Side-chain edits in a minibinder against dihydroneopterin aldolase

The target is dihydroneopterin aldolase from Betaproteobacteria, an enzyme of folate biosynthesis.

Target sequence: MTALLDPRLSDCRRIFLQEFSLEASIGFHDFEKEARQRILVSVELFVPKQVSSSTRDDVQDVVDYDFIRMGVHKLTHSRHYNLQETLIDDIVRLCFEPQGVRAVRVTTQKPDVYPDCQTVGIEVFEWRPS

Starting binder, 74 residues: RSLRELLRELDELLAQMDPEIQRRFIRKIRRRIREKKRANGGKPLSEEELAAIMAFFVGYMKYWLKQEARLERQ

The two are predicted to dock like this:
Amino acid sequence: MTALLDPRLSDCRRIFLQEFSLEASIGFHDFEKEARQRILVSVELFVPKQVSSSTRDDVQDVVDYDFIRMGVHKLTHSRHYNLQETLIDDIVRLCFEPQGVRAVRVTTQKPDVYPDCQTVGIEVFEWRPS
Amino acid sequence: RSLRELLRELDELLAQMDPEIQRRFIRKIRRRIREKKRANGGKPLSEEELAAIMAFFVGYMKYWLKQEARLERQ
């Protein structure tokens, strides 16, 4: 949310998936290797308005939410991830596959662990690599 | 493991916990069931779906109790 106040992003639209829920094989503890758990994935893409807008109203000119959803689903079902950090790095790489994405913020959460927390997780913000 | 066996293990693990921790685990389990029902279009969960959820929580709760015992020895 506050990222649109950054001058380097002030000409961008924020395109997002909030708390996309899926079951994943993730974590290095034995119980995490033996059973899938619910995780939440949030993705924010920052795309310059001239790239994300279509004066022709053409679907090819906009970022495809389903590309991200399907890619995250594929990542989490392709292997076991020992660390959320490894998964989040792979999601960041996925988010930069479409042209025009200038920056991303990605959050992953494990809502079912730690009875004294609503959720736990990690978050990164990344600029498109040079 | 059958759902019946998993529910028995769950009850035994909860009984080893302080009441506040019991309530917090029960809240998380209920939330997970509710969210799975929503993902399924509001339909009741099958025994297989419930067993999968219970297997994760039984595993985590065993881990939680081991961590609690380990910290008490420190």

The target site combines a loop from P111 to Q118, a stretch from H29 to R38 and the strand residue E23. Binder helix 2 faces the loop and the charged target residues E23 and R38, while helix 3 lies against target F31 and the loop. All structures and binding effects here are computed predictions, not experimental measurements. Each mutant is made from the reference, the best binder so far, and compared with it.

Computed for Y63R: weaker binding to the target. In helix 3, the arginine packs against target H29 and F31 as the tyrosine does, but binder R32 loses its salt bridge to target D112. A flexible, charged side chain probably suits these two rings less well than an aromatic one.

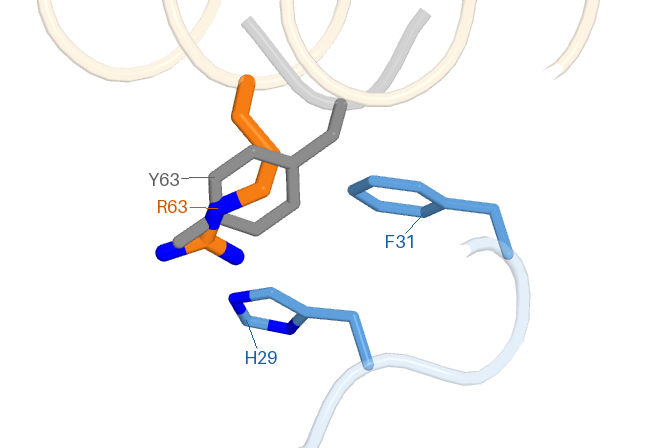
Y63R beside target H29 and F31, with the old side chain in gray, the new one in orange and target residues in blue. Only one of the repeated predictions is pictured each time, with dashes for its possible hydrogen bonds; the description keeps to bonds found in a majority of the models.

Next to the reference, the F56Y mutant is predicted to bind about equally well. This helix 3 ring keeps target F31 and Q37, gives up target A35 and V113, and adds hydrogen bonds to Q37 and the D112 backbone. The polar gains may offset the lost packing, and F56 stays.

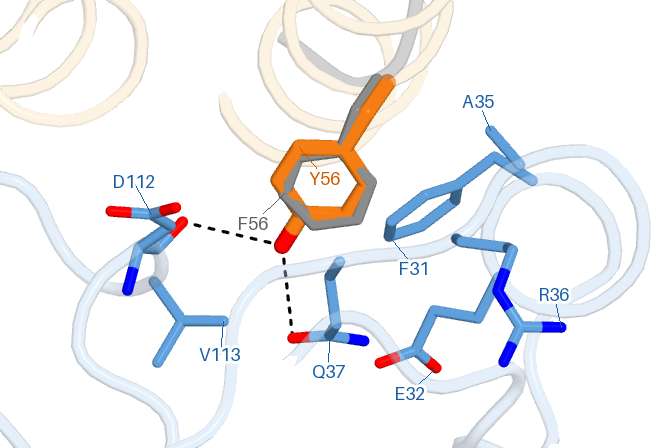
F56Y with target F31, A35, Q37, D112 and V113.

From what the model says, G59T likely diminishes binding sharply. The helix 3 glycine only grazes target F31, whereas threonine packs against it, and binder Y60 loses contact with target P115. A branched side chain may crowd a spot where the helix needs to approach closely.

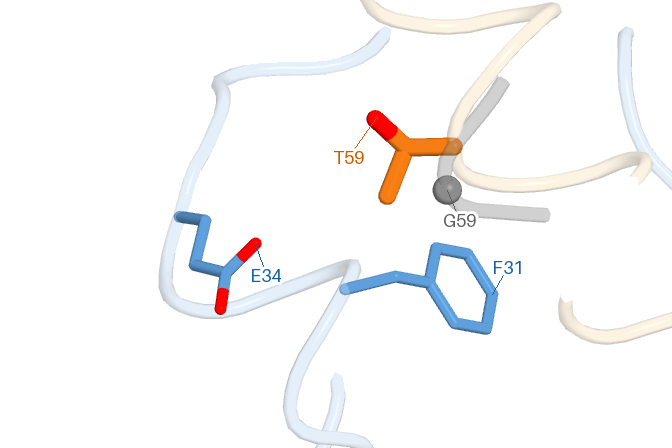
G59T with target F31 and E34.

The computed result for K36E is weaker binding. The helix 2 lysine forms a salt bridge with target E23, and glutamate puts a negative charge beside that acid. Exchanging attraction for repulsion is the likely cause.

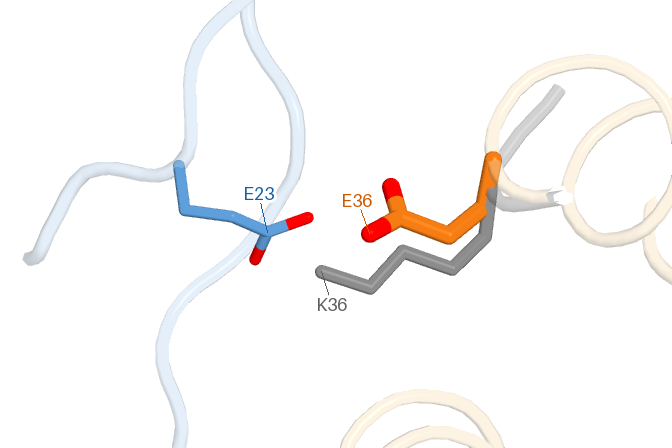
K36E with target E23.

The double mutant R24Y/F25L is predicted to bind worse than the reference. Both helix 2 positions still touch target P115, and position 24 still touches D116. Removing a positive charge near that aspartate could matter, but the contacts do not explain the loss or assign it to either edit.

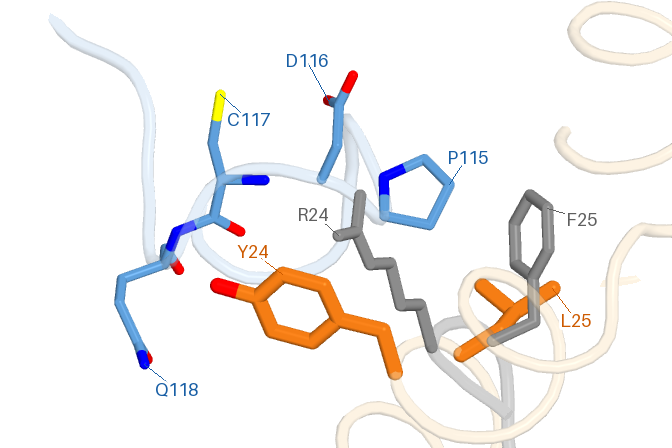
R24Y and F25L with target P115 and D116.

According to the model, R32K with W64L likely diminishes binding greatly. In the reference, R32 of helix 2 bridges target E23 and D112, and W64 of helix 3 packs on target P115. The mutant has no reliably predicted bound arrangement. Lysine may fail to span both acids, or leucine may cover the proline poorly.

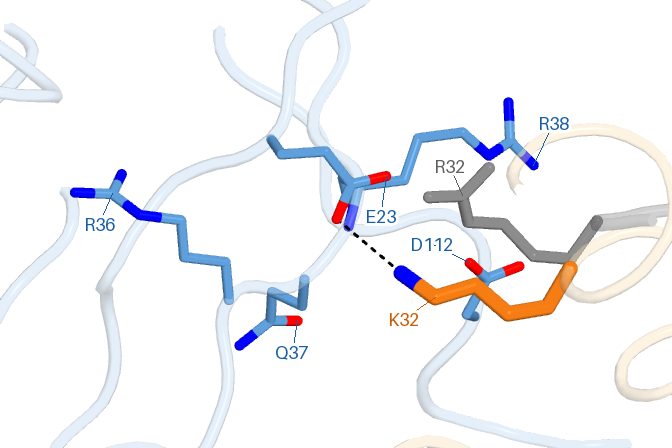
R32K with target E23, R38 and D112.

For E35D with F56Q, computed binding is essentially unaltered. The shorter acid in helix 2 keeps the salt bridge to target R38. Glutamine trades the ring's packing for hydrogen bonds to target E23 and the target R36 backbone, while binder K36 loses its bridge to E23. The changes appear to balance, and neither edit is kept.

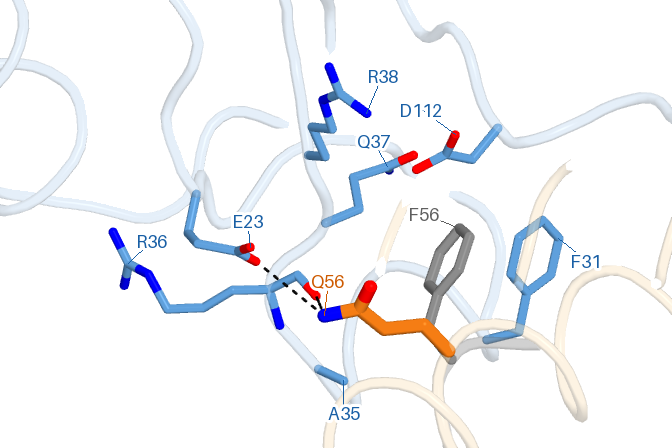
F56Q with target E23, F31, R36 and Q37.

Against the reference, the E35K/W64Y mutant is expected to bind worse. Lysine still touches target R38 but cannot form a salt bridge with it, and tyrosine still packs on target P115. The charge reversal is a plausible cause, although the smaller ring may contribute.

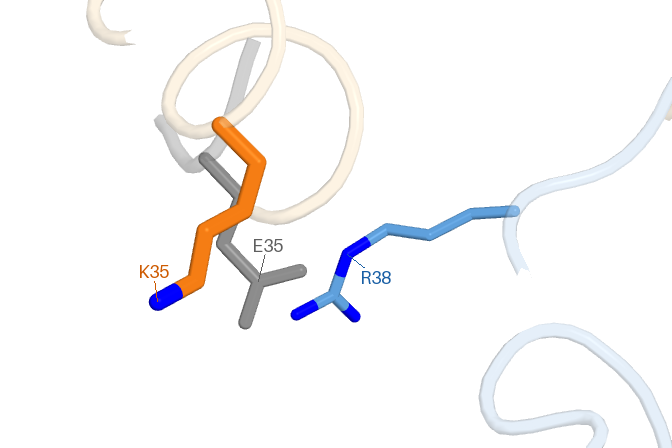
E35K with target R38.

The model indicates that R24K with A55L likely enhances binding. Lysine retains the arginine's contacts with target P115 and D116. In helix 3, alanine has no lasting target contact, whereas leucine reaches target A35. This added hydrophobic packing may explain the gain, though neither edit is tested alone. The mutant becomes the reference.

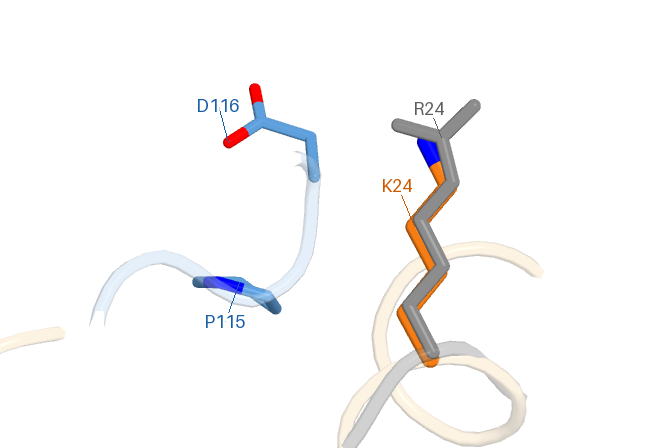
R24K with target P115 and D116.

Computed for F25Y: little change in binding. Either ring packs on target P115, and the hydroxyl finds no hydrogen-bond partner on the target, so it seems to add nothing. F25 stays.

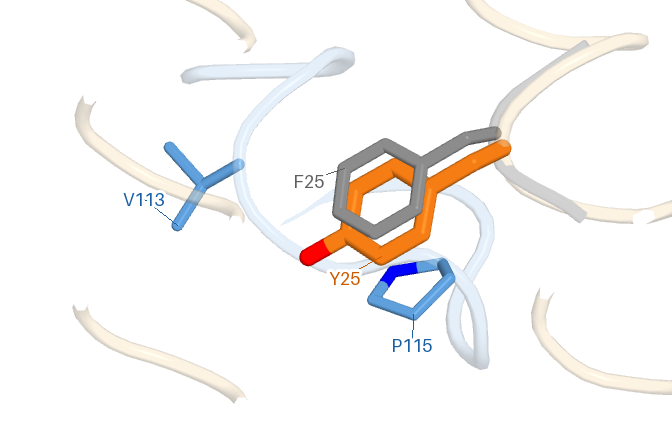
F25Y with target V113 and P115.

The Y63F mutant is predicted to bind about as well as the reference. In this reference, the tyrosine donates or accepts a hydrogen bond at target H29. Phenylalanine loses that bond but still packs on target H29 and F31. Together with Y63R, this suggests that the ring matters more than the hydroxyl. Y63 is retained.

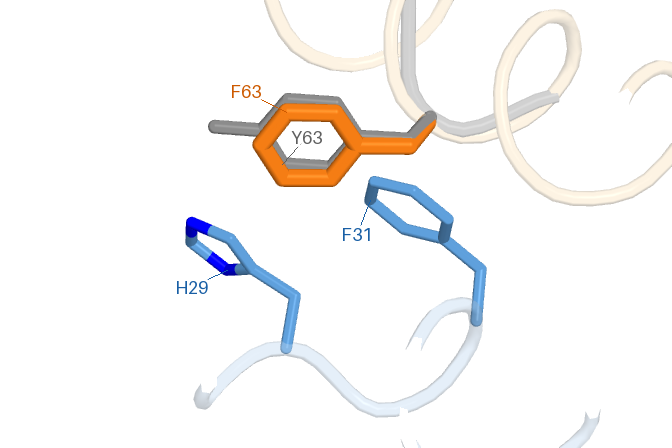
Y63F with target H29 and F31.

From what the model says, K28G likely diminishes binding severely. The helix 2 lysine hydrogen-bonds to the backbone of target P111, V113, Y114 and C117, and with glycine no bound arrangement is predicted with confidence. An amino group surrounded by backbone carbonyls probably anchors the binder on the loop, and glycine may also destabilize the helix.

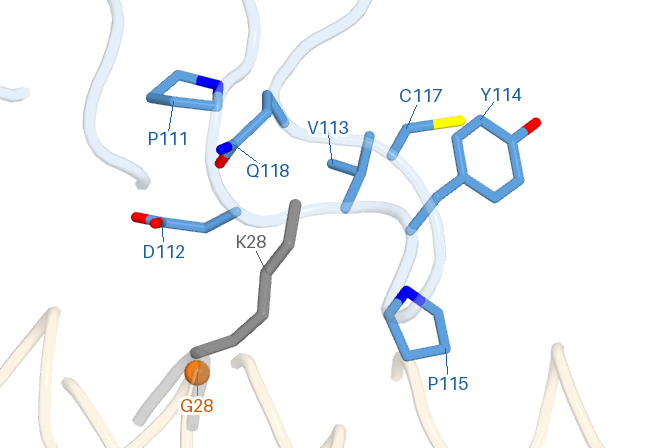
K28G with the target loop, including P111, V113, Y114 and C117.

Computed for E35D with F56Q, now on the reference carrying K24 and L55: essentially unaltered binding. Aspartate again pairs with target R38, and glutamine again bonds to target E23 and the target R36 backbone as binder K36 loses its salt bridge. Polar contacts apparently can stand in for aromatic packing here, but the pair is not adopted.

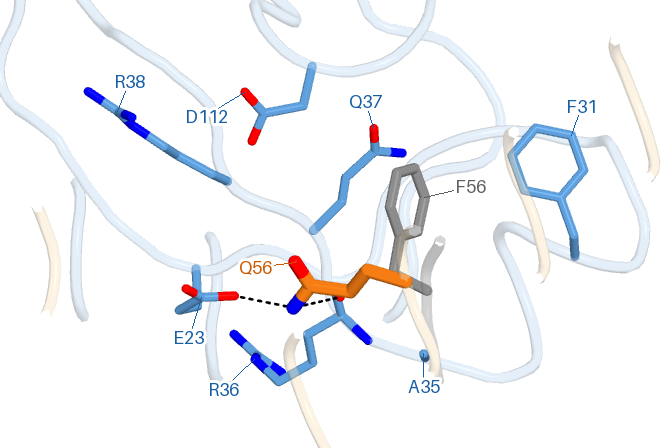
F56Q with target E23, F31, R36 and Q37.

Next to the reference, the Y60N mutant is predicted to bind better. The helix 3 tyrosine packs on target F31, V113 and P115 and bonds to the Y114 backbone. Asparagine keeps F31 and V113 and bonds to the V113 backbone instead. Binder K28 loses its own bond to V113, while binder R31 gains a salt bridge to target D112. A compact amide may fit the loop's edge better than a large ring. This mutant becomes the reference.

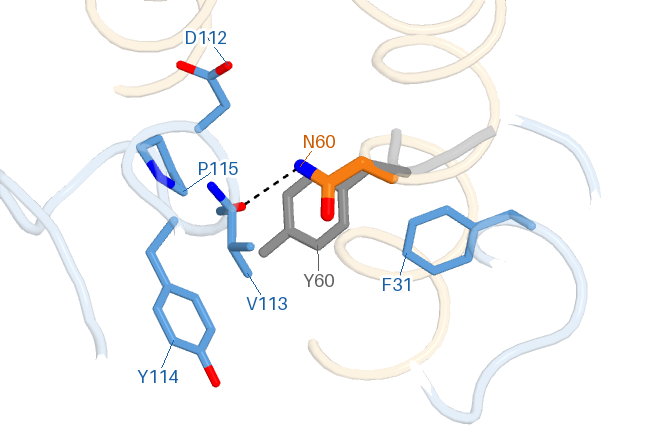
Y60N with target F31, V113, Y114 and P115.

The model suggests that R23E with K36R likely diminishes binding. Arginine at position 36 preserves the salt bridge to target E23, but binder E35 loses its bridge to target R38. Binder position 23, in helix 2, makes no lasting target contact with either side chain, so any effect from it is presumably indirect.

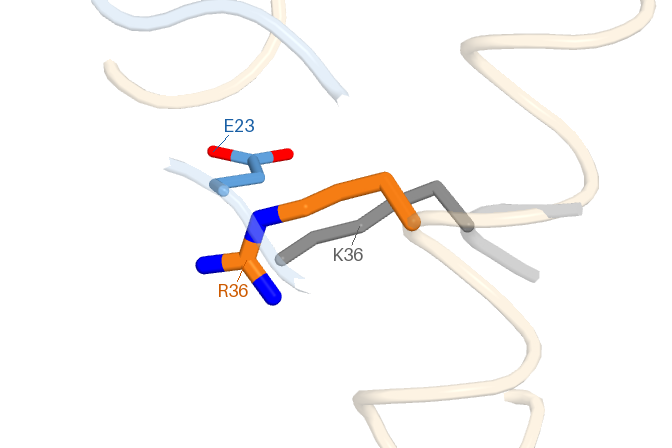
K36R with target E23.

For K36R alone, computed binding is about the same. Arginine pairs with target E23 and also packs against it, so either positive side chain seems to serve, and K36 stays. This points to R23E as the liability in the preceding mutant, perhaps through altered overall charge or helix stability.

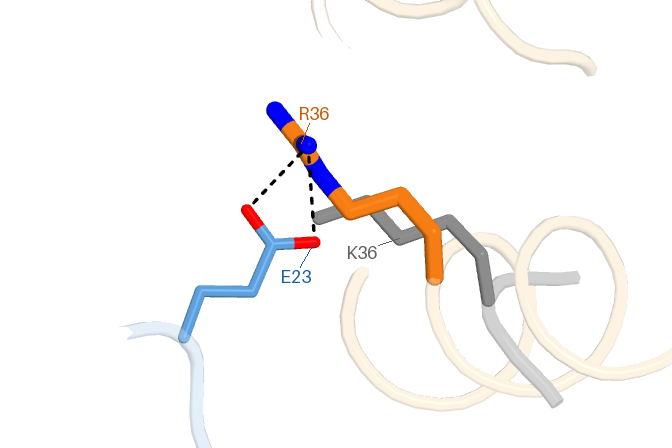
K36R with target E23.

Compared with the reference, the R31I/N60D mutant is expected to bind worse. Isoleucine in helix 2 loses the arginine's bond to the target P111 backbone and its salt bridge to target D112. Aspartate still packs on target F31 and V113 but loses the backbone hydrogen bond, plausibly because it lacks the amide's donor group. Either loss could account for the result.

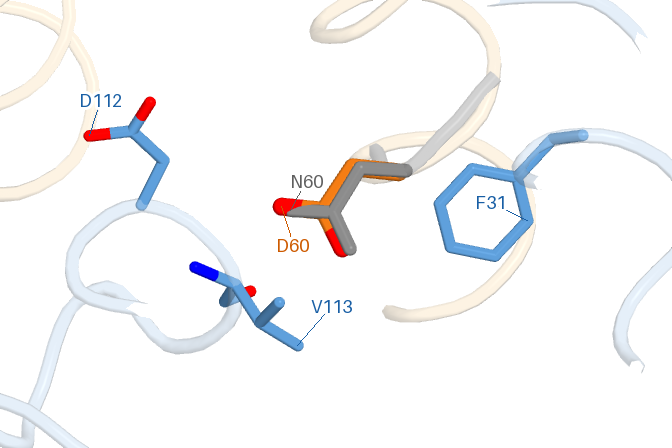
N60D with target F31, D112 and V113.

According to the model, K28R with R32Q likely diminishes binding greatly. In this reference, K28 bonds to the backbone of target P111, Y114, C117 and Q118, and arginine keeps only C117. Glutamine loses the salt bridges to target E23 and D112. The broad guanidinium group may fit the loop poorly and a neutral amide cannot replace the charge, but their shares of the loss are unresolved.

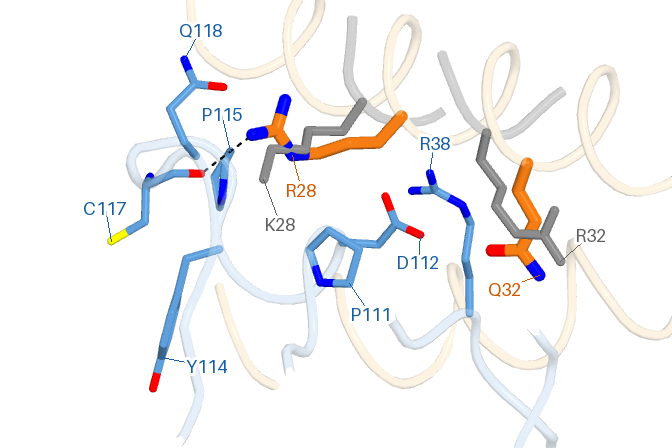
K28R and R32Q with target R38, P111, D112, Y114, C117 and Q118.

Computed for F25Q: about the same binding. Glutamine still packs on target P115, and binder I21 and K28 also pick up contact with the proline. An aromatic ring therefore seems unnecessary at position 25, though the edit brings no gain and is not kept.

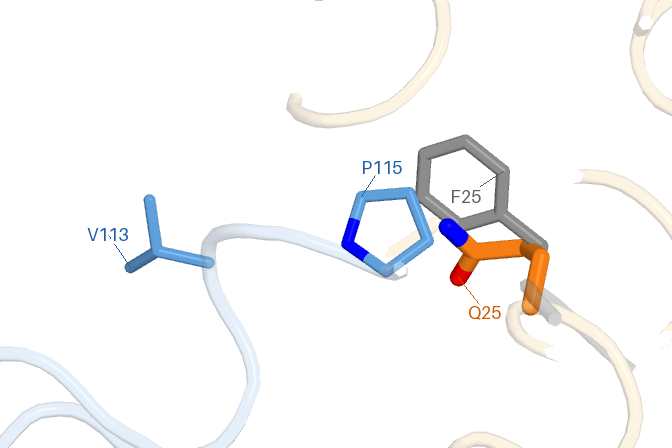
F25Q with target V113 and P115.

The best design carries R24K, A55L and Y60N. It is predicted to bind far better than the starting binder, and its interface is modelled with confidence.

Final binder: RSLRELLRELDELLAQMDPEIQRKFIRKIRRRIREKKRANGGKPLSEEELAAIMLFFVGNMKYWLKQEARLERQ

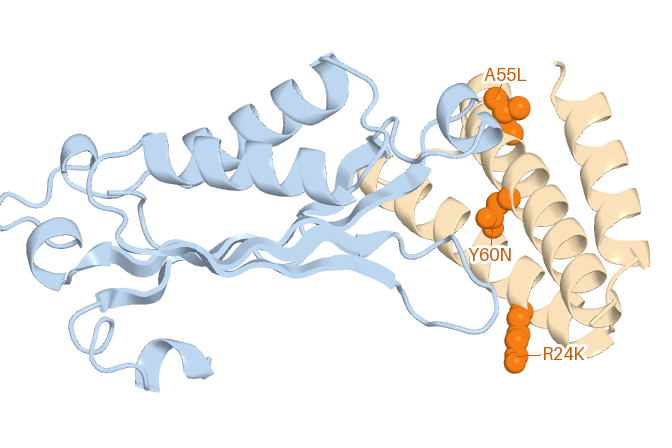
The final complex, with the target in pale blue, the binder in pale orange and side chains that differ from the start as orange spheres.

The predictions favor a binder whose helix 2 matches the target's backbone and charges. Lysine at position 28, bonded to the P111 to Q118 loop, has the clearest support. Arginines at 31 and 32 serve target D112, with R32 also reaching target E23, although both are changed only in double mutants. Position 36 suits lysine or arginine opposite target E23, and position 35 suits an acid opposite target R38.

On helix 3, the predictions favor glycine at 59 and an aromatic ring at 63 beside target F31, and a small neutral amide at 60 against the loop. Leucine at 55, packing on target A35, is favored in combination with lysine at 24. Tryptophan at 64 covers target P115, and no tested mutant replacing it holds up. Positions 25 and 56 accept some aromatic and polar alternatives. The changes to avoid are removing the lysine at 28, adding a branched side chain at 59, replacing the ring at 63 with arginine, placing like charges opposite target E23 or R38, and probably putting an acid at binder position 23.